# Substitutions in a minibinder against a PBP-family phospholipid-binding protein

The target is a phospholipid-binding protein of the PBP family.

Target sequence: MTGIDLKSSAFHDHETIPRRHAMEGENVSPPLTWSGVPDRAEELALLCEDPDAPSGTFVHWLVTGIDPHTAGLPAGWAAPGSHPHTNGYGQSGWGGPQPPAGDRAHRYFFRLYALPGPVSIPDEATADEAHRVLDRQQLASGTLVGLYQR

Starting binder: QKSVEEYFEENKDKILELFKKNFGGKEDEKNKRRLEFTMKHFIRAVKSGKVSFDSKESPEEFAAKLVKFAQN

Folding the sequences together gives this model.
């Protein structure tokens, strides 16, 4: 299976997300870089989710309509020209990790999807709702996992 | 015994005040929205049997459960 190689300059796969990107820090979205987007992709979608959350899988970040020729996002990206959805906290765009104090580190899955065209996902989509659309329609995807513990 | 929805609506202002103390206290619209979303997830969890609810709980006890549930 051909996939997208998704990375961050702020943390390595399965390593700790810096406090700057957590809710208790500056709550700034992490920087991302990637490669392997298929030429026929017409847009990208980005999902960050926590399956370890007590409420079930929690949406930290969902952005649709990302330019398919984009190869990365800076820290604190404002999603220009894209659609930052309402996250599980009820806010637009990125909402950083805030796992319960004393819990084992939670896993935060960053998933980038290459899509053949625009998708219809509710603004306040749950992780399940997003997956039903994105998993079915993707041309390619990539995953990066960050950890956070308080 | 009241439903979790009825309980929340009857105690909404007090629950919001208690919730806000744990998440900054001064950004009223952000805290209202966070509470709204946390309650949506909490109600779903109660109905699926993952979390317990007792309509005789004090608003303080209920809010403490919500604060913990809001941590993701």
């Amino acid at each position: 299976m051909t996939g997208i190689d998704l990375k961050s300059s702020a943390f390595h796969d399965h390593e700790t997300i810096p406090r700057r990107h957590a809710m208790e820090g500056e709550n700034v979205s992490p920087p991302l870089t990637w490669s392997g987007v298929p030429d026929r992709a017409e847009e990208l979608a980005l999902l960050c989710e926590d399956p370890d959350a007590p409420s079930g899988t929690f949406v930290h970040w969902l952005v649709t309509g990302i330019d398919p020729h984009t190869a990365g996002l800076p820290a604190g990206w404002a999603a220009p020209g894209s659609h930052p959805h309402t996250n599980g906290y009820g806010q637009s765009g990125w909402g950083g990790p805030q796992p319960p104090a004393g819990d084992r580190a939670h896993r935060y899955f960053f998933r980038l999807y290459a899509l053949p065209g625009p998708v219809s996902i509710p603004d306040e989509a749950t992780a399940d709702e997003a997956h039903r659309v994105l998993d079915r329609q993707q041309l390619a995807s990539g995953t990066l996992v960050g950890l956070y513990q308080r | 015994q009241k439903s979790v929805e009825e309980y929340f609506e009857e105690n909404k202002d007090k629950i919001l005040e208690l919730f806000k103390k744990n998440f900054g206290g001064k950004e009223d619209e952000k805290n209202k929205r966070r509470l709204e979303f946390t309650m949506k997830h909490f109600i779903r969890a109660v109905k699926s049997g993952k979390v317990s609810f007792d309509s005789k709980e004090s608003p303080e006890e209920f809010a403490a459960k919500l604060v913990k549930f809001a941590q993701n």

Every structure and binding outcome here is a computed prediction, not a laboratory measurement.

## Phenylalanine 69 to tyrosine

The first mutant changes the binder's phenylalanine 69 to tyrosine. In helix 3, Phe69 rests against the target's Pro54 and Ser55. The predicted outcome for binding is a decline. The mutant cannot be placed reliably on the target, perhaps because the added hydroxyl crowds a tight spot.

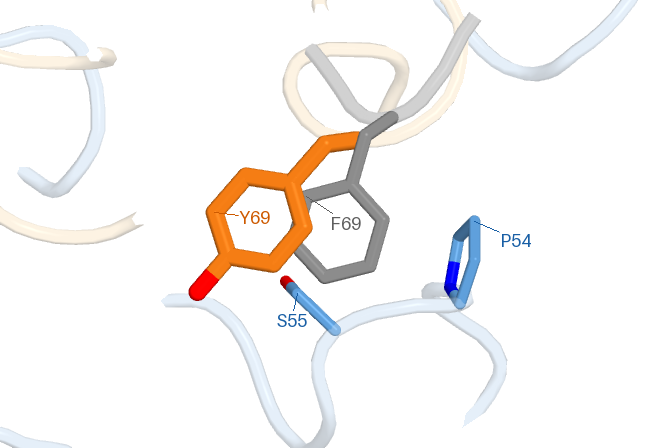
Phenylalanine 69 to tyrosine beside Pro54 and Ser55, with the old side chain gray, the new one orange and target residues blue. The close-ups each come from a single predicted structure, whose polar contacts are dashed; a bond that most other predictions lack is treated as absent in the text.

## Arginine 34 to lysine

The binder's Arg34, in helix 2, lies against target Tyr89 and hydrogen-bonds to Gln98. After changing arginine 34 to lysine, the binder is expected to lose affinity relative to the running best, still the starting design. No dependable binding mode emerges. Lysine keeps the charge, so arginine's flat, hydrogen-bonding guanidinium group may be what matters.

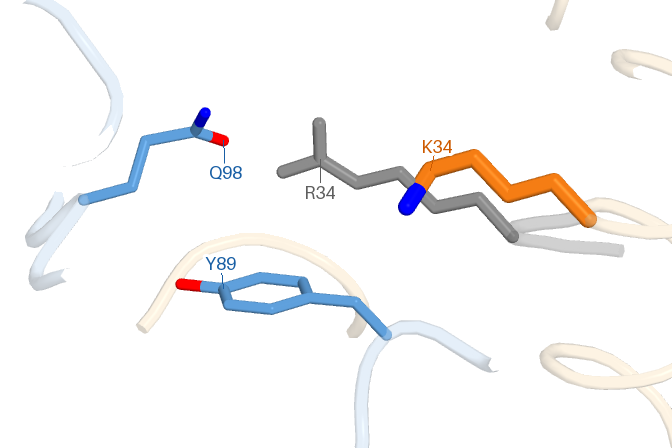
Arginine 34 to lysine, with target Tyr89 and Gln98.

## Arginine 33 to leucine

Next door, the binder's Arg33 touches target Gly90. Once arginine 33 is changed to leucine, the design becomes a weaker binder in the prediction. Its placement is uncertain, but a short, nonpolar side chain may be a poor partner for the backbone exposed at a glycine.

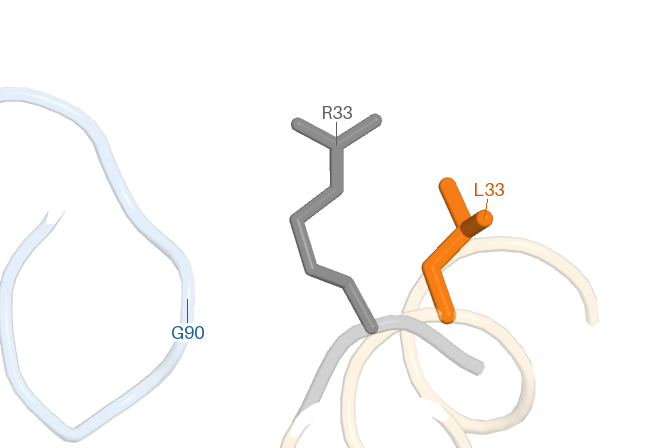
Arginine 33 to leucine, with target Gly90.

## Arginine 34 to alanine

Changing the binder's arginine 34 to alanine removes most of the side chain that meets target Tyr89 and Gln98. This mutant is predicted to bind more loosely than the running best. It has no well-defined position on the target, plausibly because a methyl group can replace neither contact.

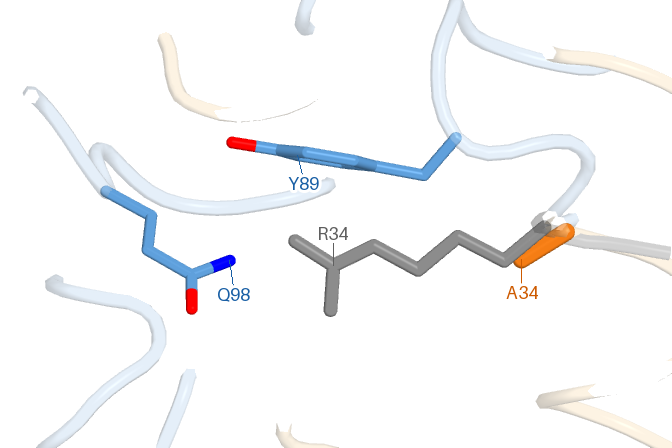
Arginine 34 to alanine, with target Tyr89 and Gln98.

## Phenylalanine 37 to tyrosine and glutamine 71 to arginine

This mutant combines phenylalanine 37 to tyrosine with glutamine 71 to arginine. The binder's Phe37, in helix 2, covers target Thr86, Gly88, Tyr89, Gly90 and Glu124, while its Gln71, in the tail, meets Pro100. The complex is predicted to form less readily. Its geometry is unresolved, and either substitution could be responsible.

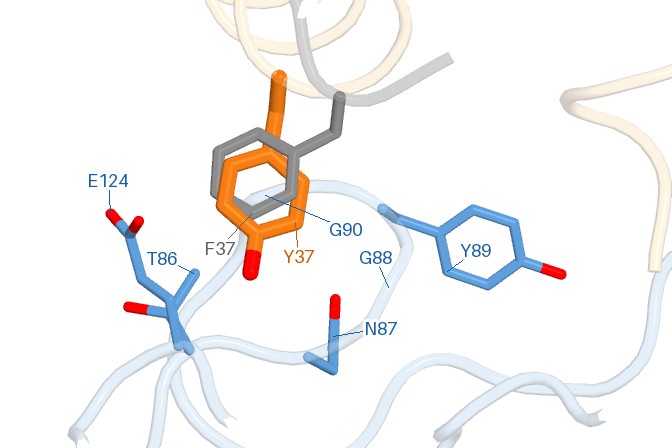
Phenylalanine 37 to tyrosine, with target Thr86 through Gly90 and Glu124.

## Alanine 45 to glycine

The next substitution is alanine 45 to glycine, at a position in binder helix 2 with no lasting target contact. The computed outcome is an improvement, and this mutant becomes the running best. Gly45 forms no stable contact either, so contacts do not explain the gain.

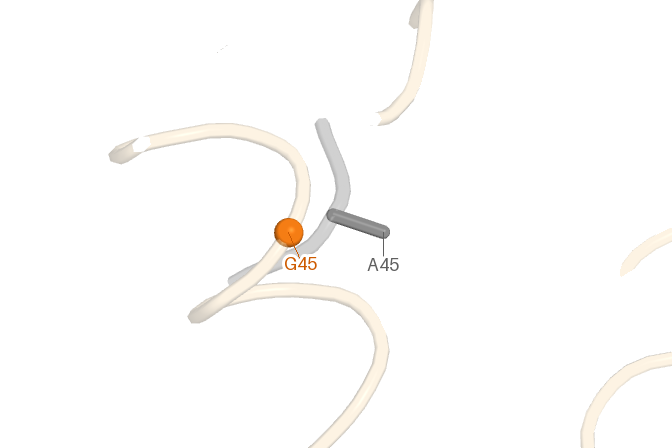
Alanine 45 to glycine, with no target residue near enough to draw.

## Serine 48 to lysine

The binder's Ser48, further along helix 2, also lacks a consistent partner. After changing serine 48 to lysine, predicted affinity is about level with the running best. Lys48 only grazes target Asp128, and opposite charges meeting so loosely probably contribute little. Serine stays.

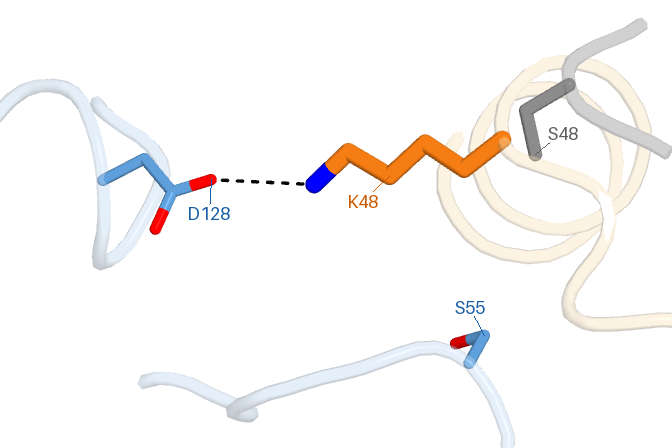
Serine 48 to lysine, with target Ser55 and Asp128.

## Phenylalanine 69 to valine

In the running best, the binder's Phe69 leans on target Ser55. Once phenylalanine 69 is changed to valine, the design is modelled as a much tighter binder, and valine is carried forward.

Val69 keeps the Ser55 contact. The binder's His41 gives up a hydrogen bond to the backbone of target Gly88, but now bonds to Ser55 through its own backbone and both touches Gly56 and bonds to its backbone. A smaller residue at 69 may let this target loop settle closer, which also fits the decline with tyrosine.

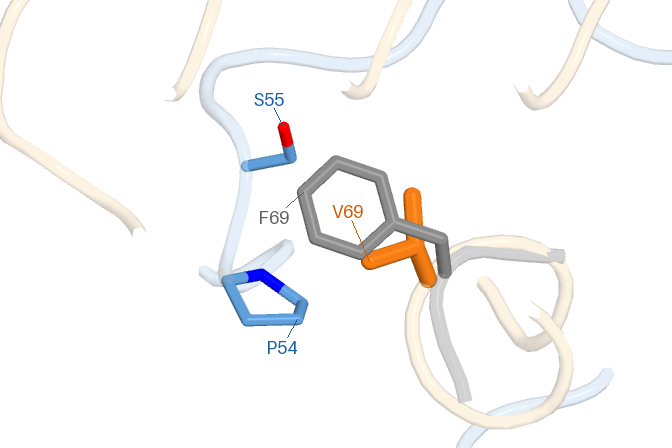
Phenylalanine 69 to valine, with target Pro54 and Ser55.

## Asparagine 72 to glutamate

This mutant changes the binder's last residue, asparagine 72, to glutamate. Asn72 touches target Phe58, and its backbone hydrogen-bonds to His60, Tyr108 and the backbone of Gln98. Binding is predicted to be far looser than for the running best.

Glu72 keeps most of these contacts and adds target Ala53, but loses the His60 bond and sits near Asp50. Repulsion between the two acids is a likely cause. The binder's His41 also loses its bonds to target Ser55 and Gly56, returning to Gly88.

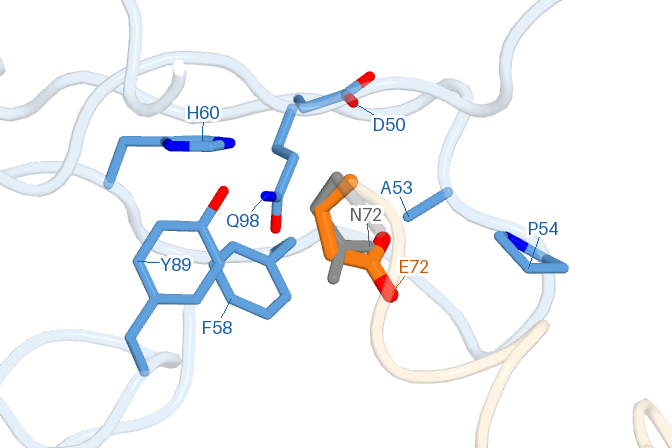
Asparagine 72 to glutamate, with target residues including Asp50, Phe58, His60 and Gln98.

## Phenylalanine 42 to serine

The binder's Phe42, in helix 2, only skims target Ser55. On changing phenylalanine 42 to serine, the complex is expected to form much less readily. Ser42 makes the same faint contact, but the backbone bond from binder His41 to target Ser55 disappears. The ring may support the binder's own fold, holding its neighbor in place.

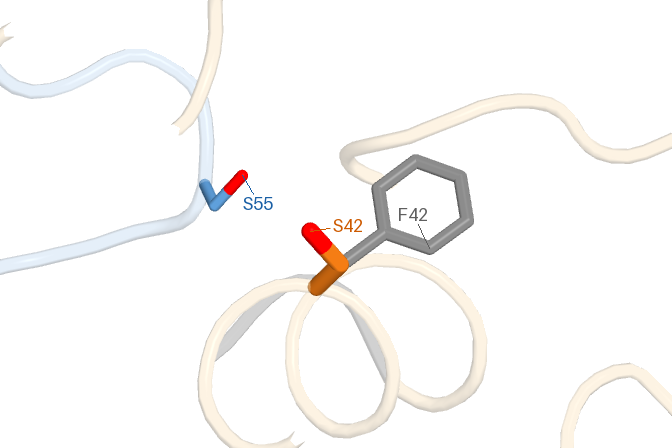
Phenylalanine 42 to serine, with target Ser55.

## Arginine 34 to glutamate

Changing arginine 34 to glutamate reverses the charge of the binder residue that engages target Tyr89 and Gln98. The predicted outcome is a steep decline. The binder docks differently, with Glu34 forming a salt bridge to target Arg150. Together with lysine and alanine, this suggests that arginine specifically helps set the original orientation.

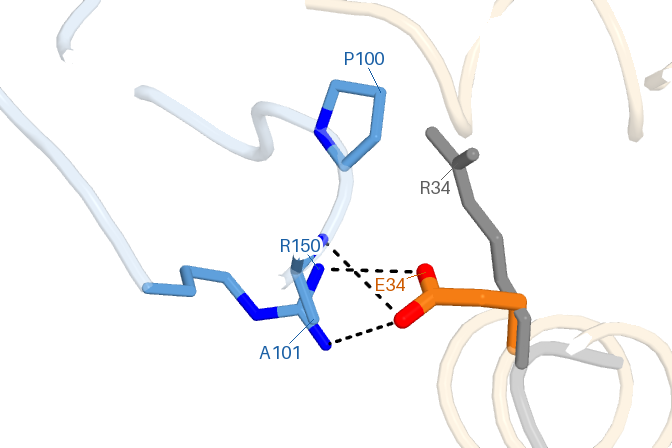
Arginine 34 to glutamate, with the previous binder overlaid on the mutant's pose, near target Pro100, Ala101 and Arg150.

## Phenylalanine 37 to arginine and glycine 45 to alanine

Here phenylalanine 37 to arginine accompanies glycine 45 to alanine. The binder's Phe37 spans the target patch around Tyr89 and Glu124, and its Gly45 now brushes Ser55. The mutant shows a computed loss in affinity relative to the running best.

Arg37 hydrogen-bonds to the backbone of target Asn87 and Gly88 and forms a salt bridge with Glu124, while Ala45 presses on Ser55. However, binder Arg33 loses target Gly90, and binder Arg34 loses Tyr89. The new bonds may not repay those losses, though undoing the earlier glycine gain could also account for the result.

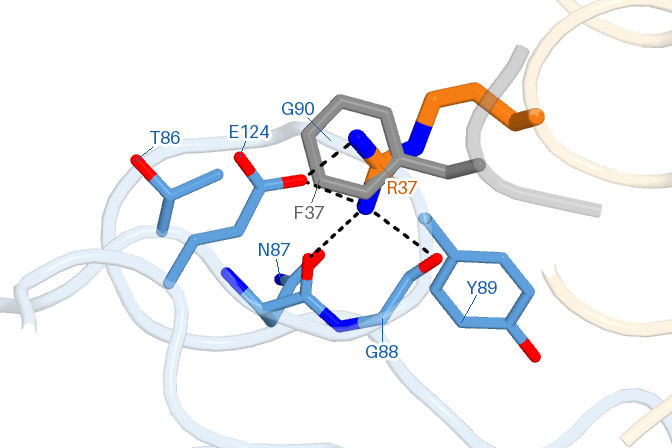
Phenylalanine 37 to arginine, with target Thr86 through Gly90 and Glu124.

## Alanine 70 to leucine

The binder's Ala70, in helix 3, makes glancing contact with target Tyr89 and Gln98. Once alanine 70 is changed to leucine, the design becomes a far weaker binder in the prediction. No trustworthy arrangement is found; there may simply be no room for leucine.

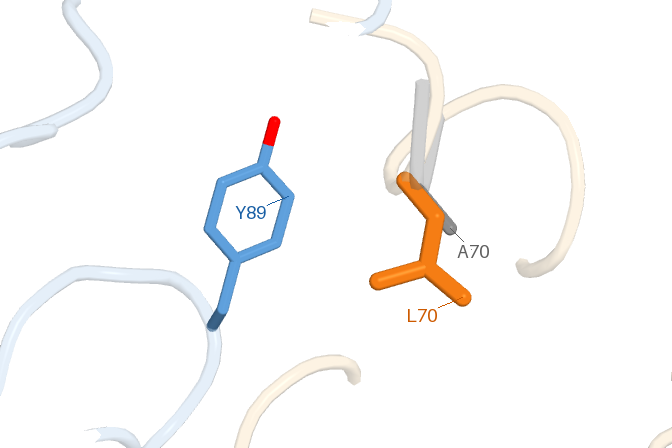
Alanine 70 to leucine, with target Tyr89.

## Histidine 41 to leucine

This mutant changes histidine 41 to leucine. The binder's His41 touches target Ser55, Gly56 and Phe58 and hydrogen-bonds to the first two. Predicted binding is on par with the running best, so histidine stays.

Leu41 retains only Phe58, while binder Asn72 gains contact with target Tyr89. Either nonpolar packing compensates, or the histidine's bonds contribute less than their appearance suggests.

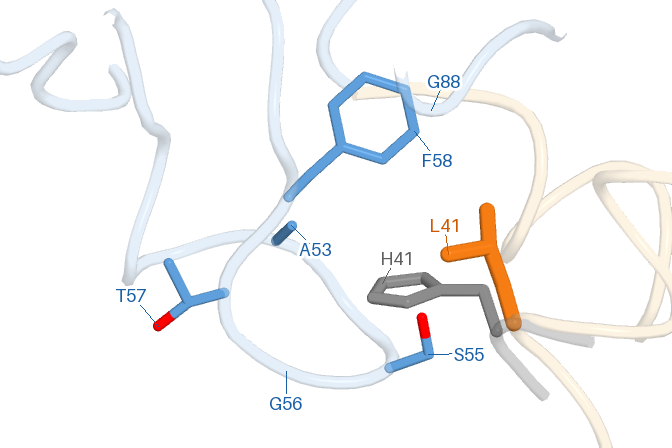
Histidine 41 to leucine, with target residues including Ser55, Gly56 and Phe58.

## Asparagine 31 to leucine and histidine 41 to asparagine

Two helix 2 substitutions come together: asparagine 31 to leucine and histidine 41 to asparagine. The binder's Asn31 has no regular target partner, whereas its His41 engages Ser55, Gly56 and Phe58. The complex is predicted to form more readily, and both are carried forward.

Leu31 remains clear of the target. Asn41 keeps Phe58 and the backbone bond to Ser55, trading Gly56 for a bond to Gly88's backbone. Binder Lys68 now meets target Pro54, and binder Asn72 touches and hydrogen-bonds to Tyr89. The compact amide may bridge the two target loops well, or leucine may stabilize the helix; their contributions cannot be separated.

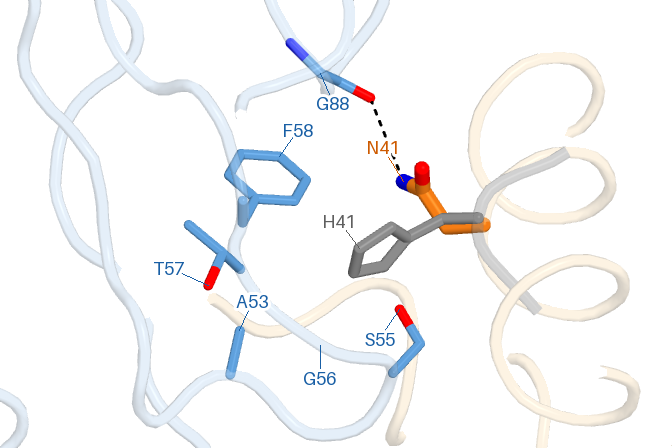
Histidine 41 to asparagine, with target residues including Ser55, Phe58 and Gly88.

## Phenylalanine 37 to valine and asparagine 72 to lysine

This mutant pairs phenylalanine 37 to valine with asparagine 72 to lysine. The binder's Phe37 covers the target patch around Gly88 and Glu124, and its Asn72 engages Phe58, Tyr89, Gln98 and Tyr108. The predicted outcome is a large decline, with no credible docked structure. Valine may cover too little, or lysine may be too long.

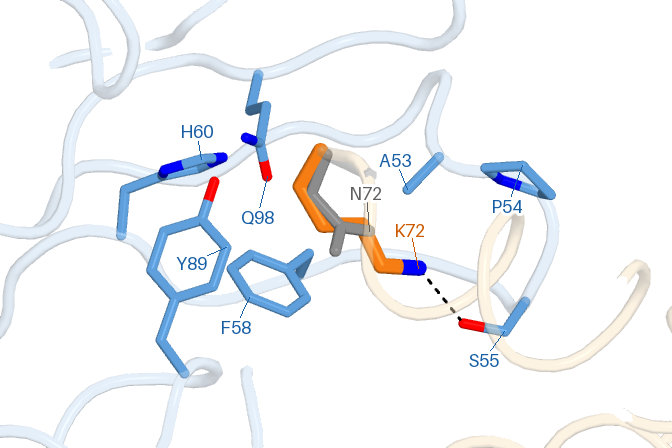
Asparagine 72 to lysine, with target residues including Phe58, His60, Tyr89 and Gln98.

## What the predictions favor

The best design carries asparagine 31 to leucine, histidine 41 to asparagine, alanine 45 to glycine and phenylalanine 69 to valine. It is predicted to bind far better than the start, through a confidently modelled interface.

Final binder: QKSVEEYFEENKDKILELFKKNFGGKEDEKLKRRLEFTMKNFIRGVKSGKVSFDSKESPEEFAAKLVKVAQN

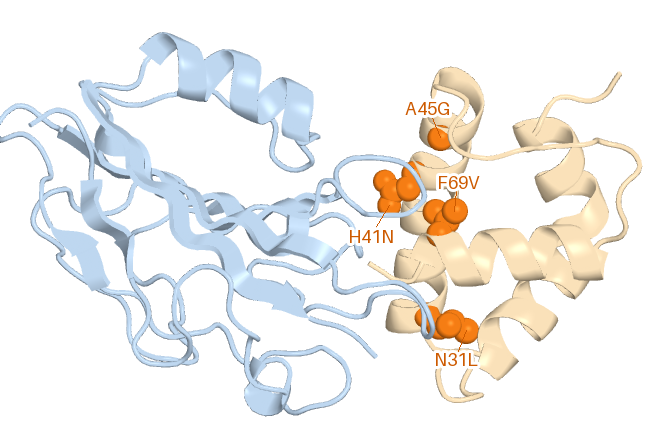
The final complex, with the target pale blue, the binder pale orange and substituted side chains as orange spheres.

Along binder helix 2, the predictions favor arginine at 33 against target Gly90 and at 34 against Tyr89 and Gln98. Phenylalanine at 37 covers the same loop, although its replacements were only tried in pairs, and binder Lys40 forms an untested salt bridge with target Glu124. Position 41, against target Phe58, accepts histidine or leucine, with asparagine preferred when Leu31 accompanies it. Phe42 and Gly45 are favored despite little direct contact.

At the binder's far end, the target appears to want compact side chains: valine at 69 beside its Ser55, alanine at 70, and a neutral asparagine at 72, whose backbone bonds to its Tyr89, Gln98 and Tyr108. The predictions argue against bulk at 69 or 70, an acidic side chain near target Asp50, and replacing binder Arg34, even with another positive residue.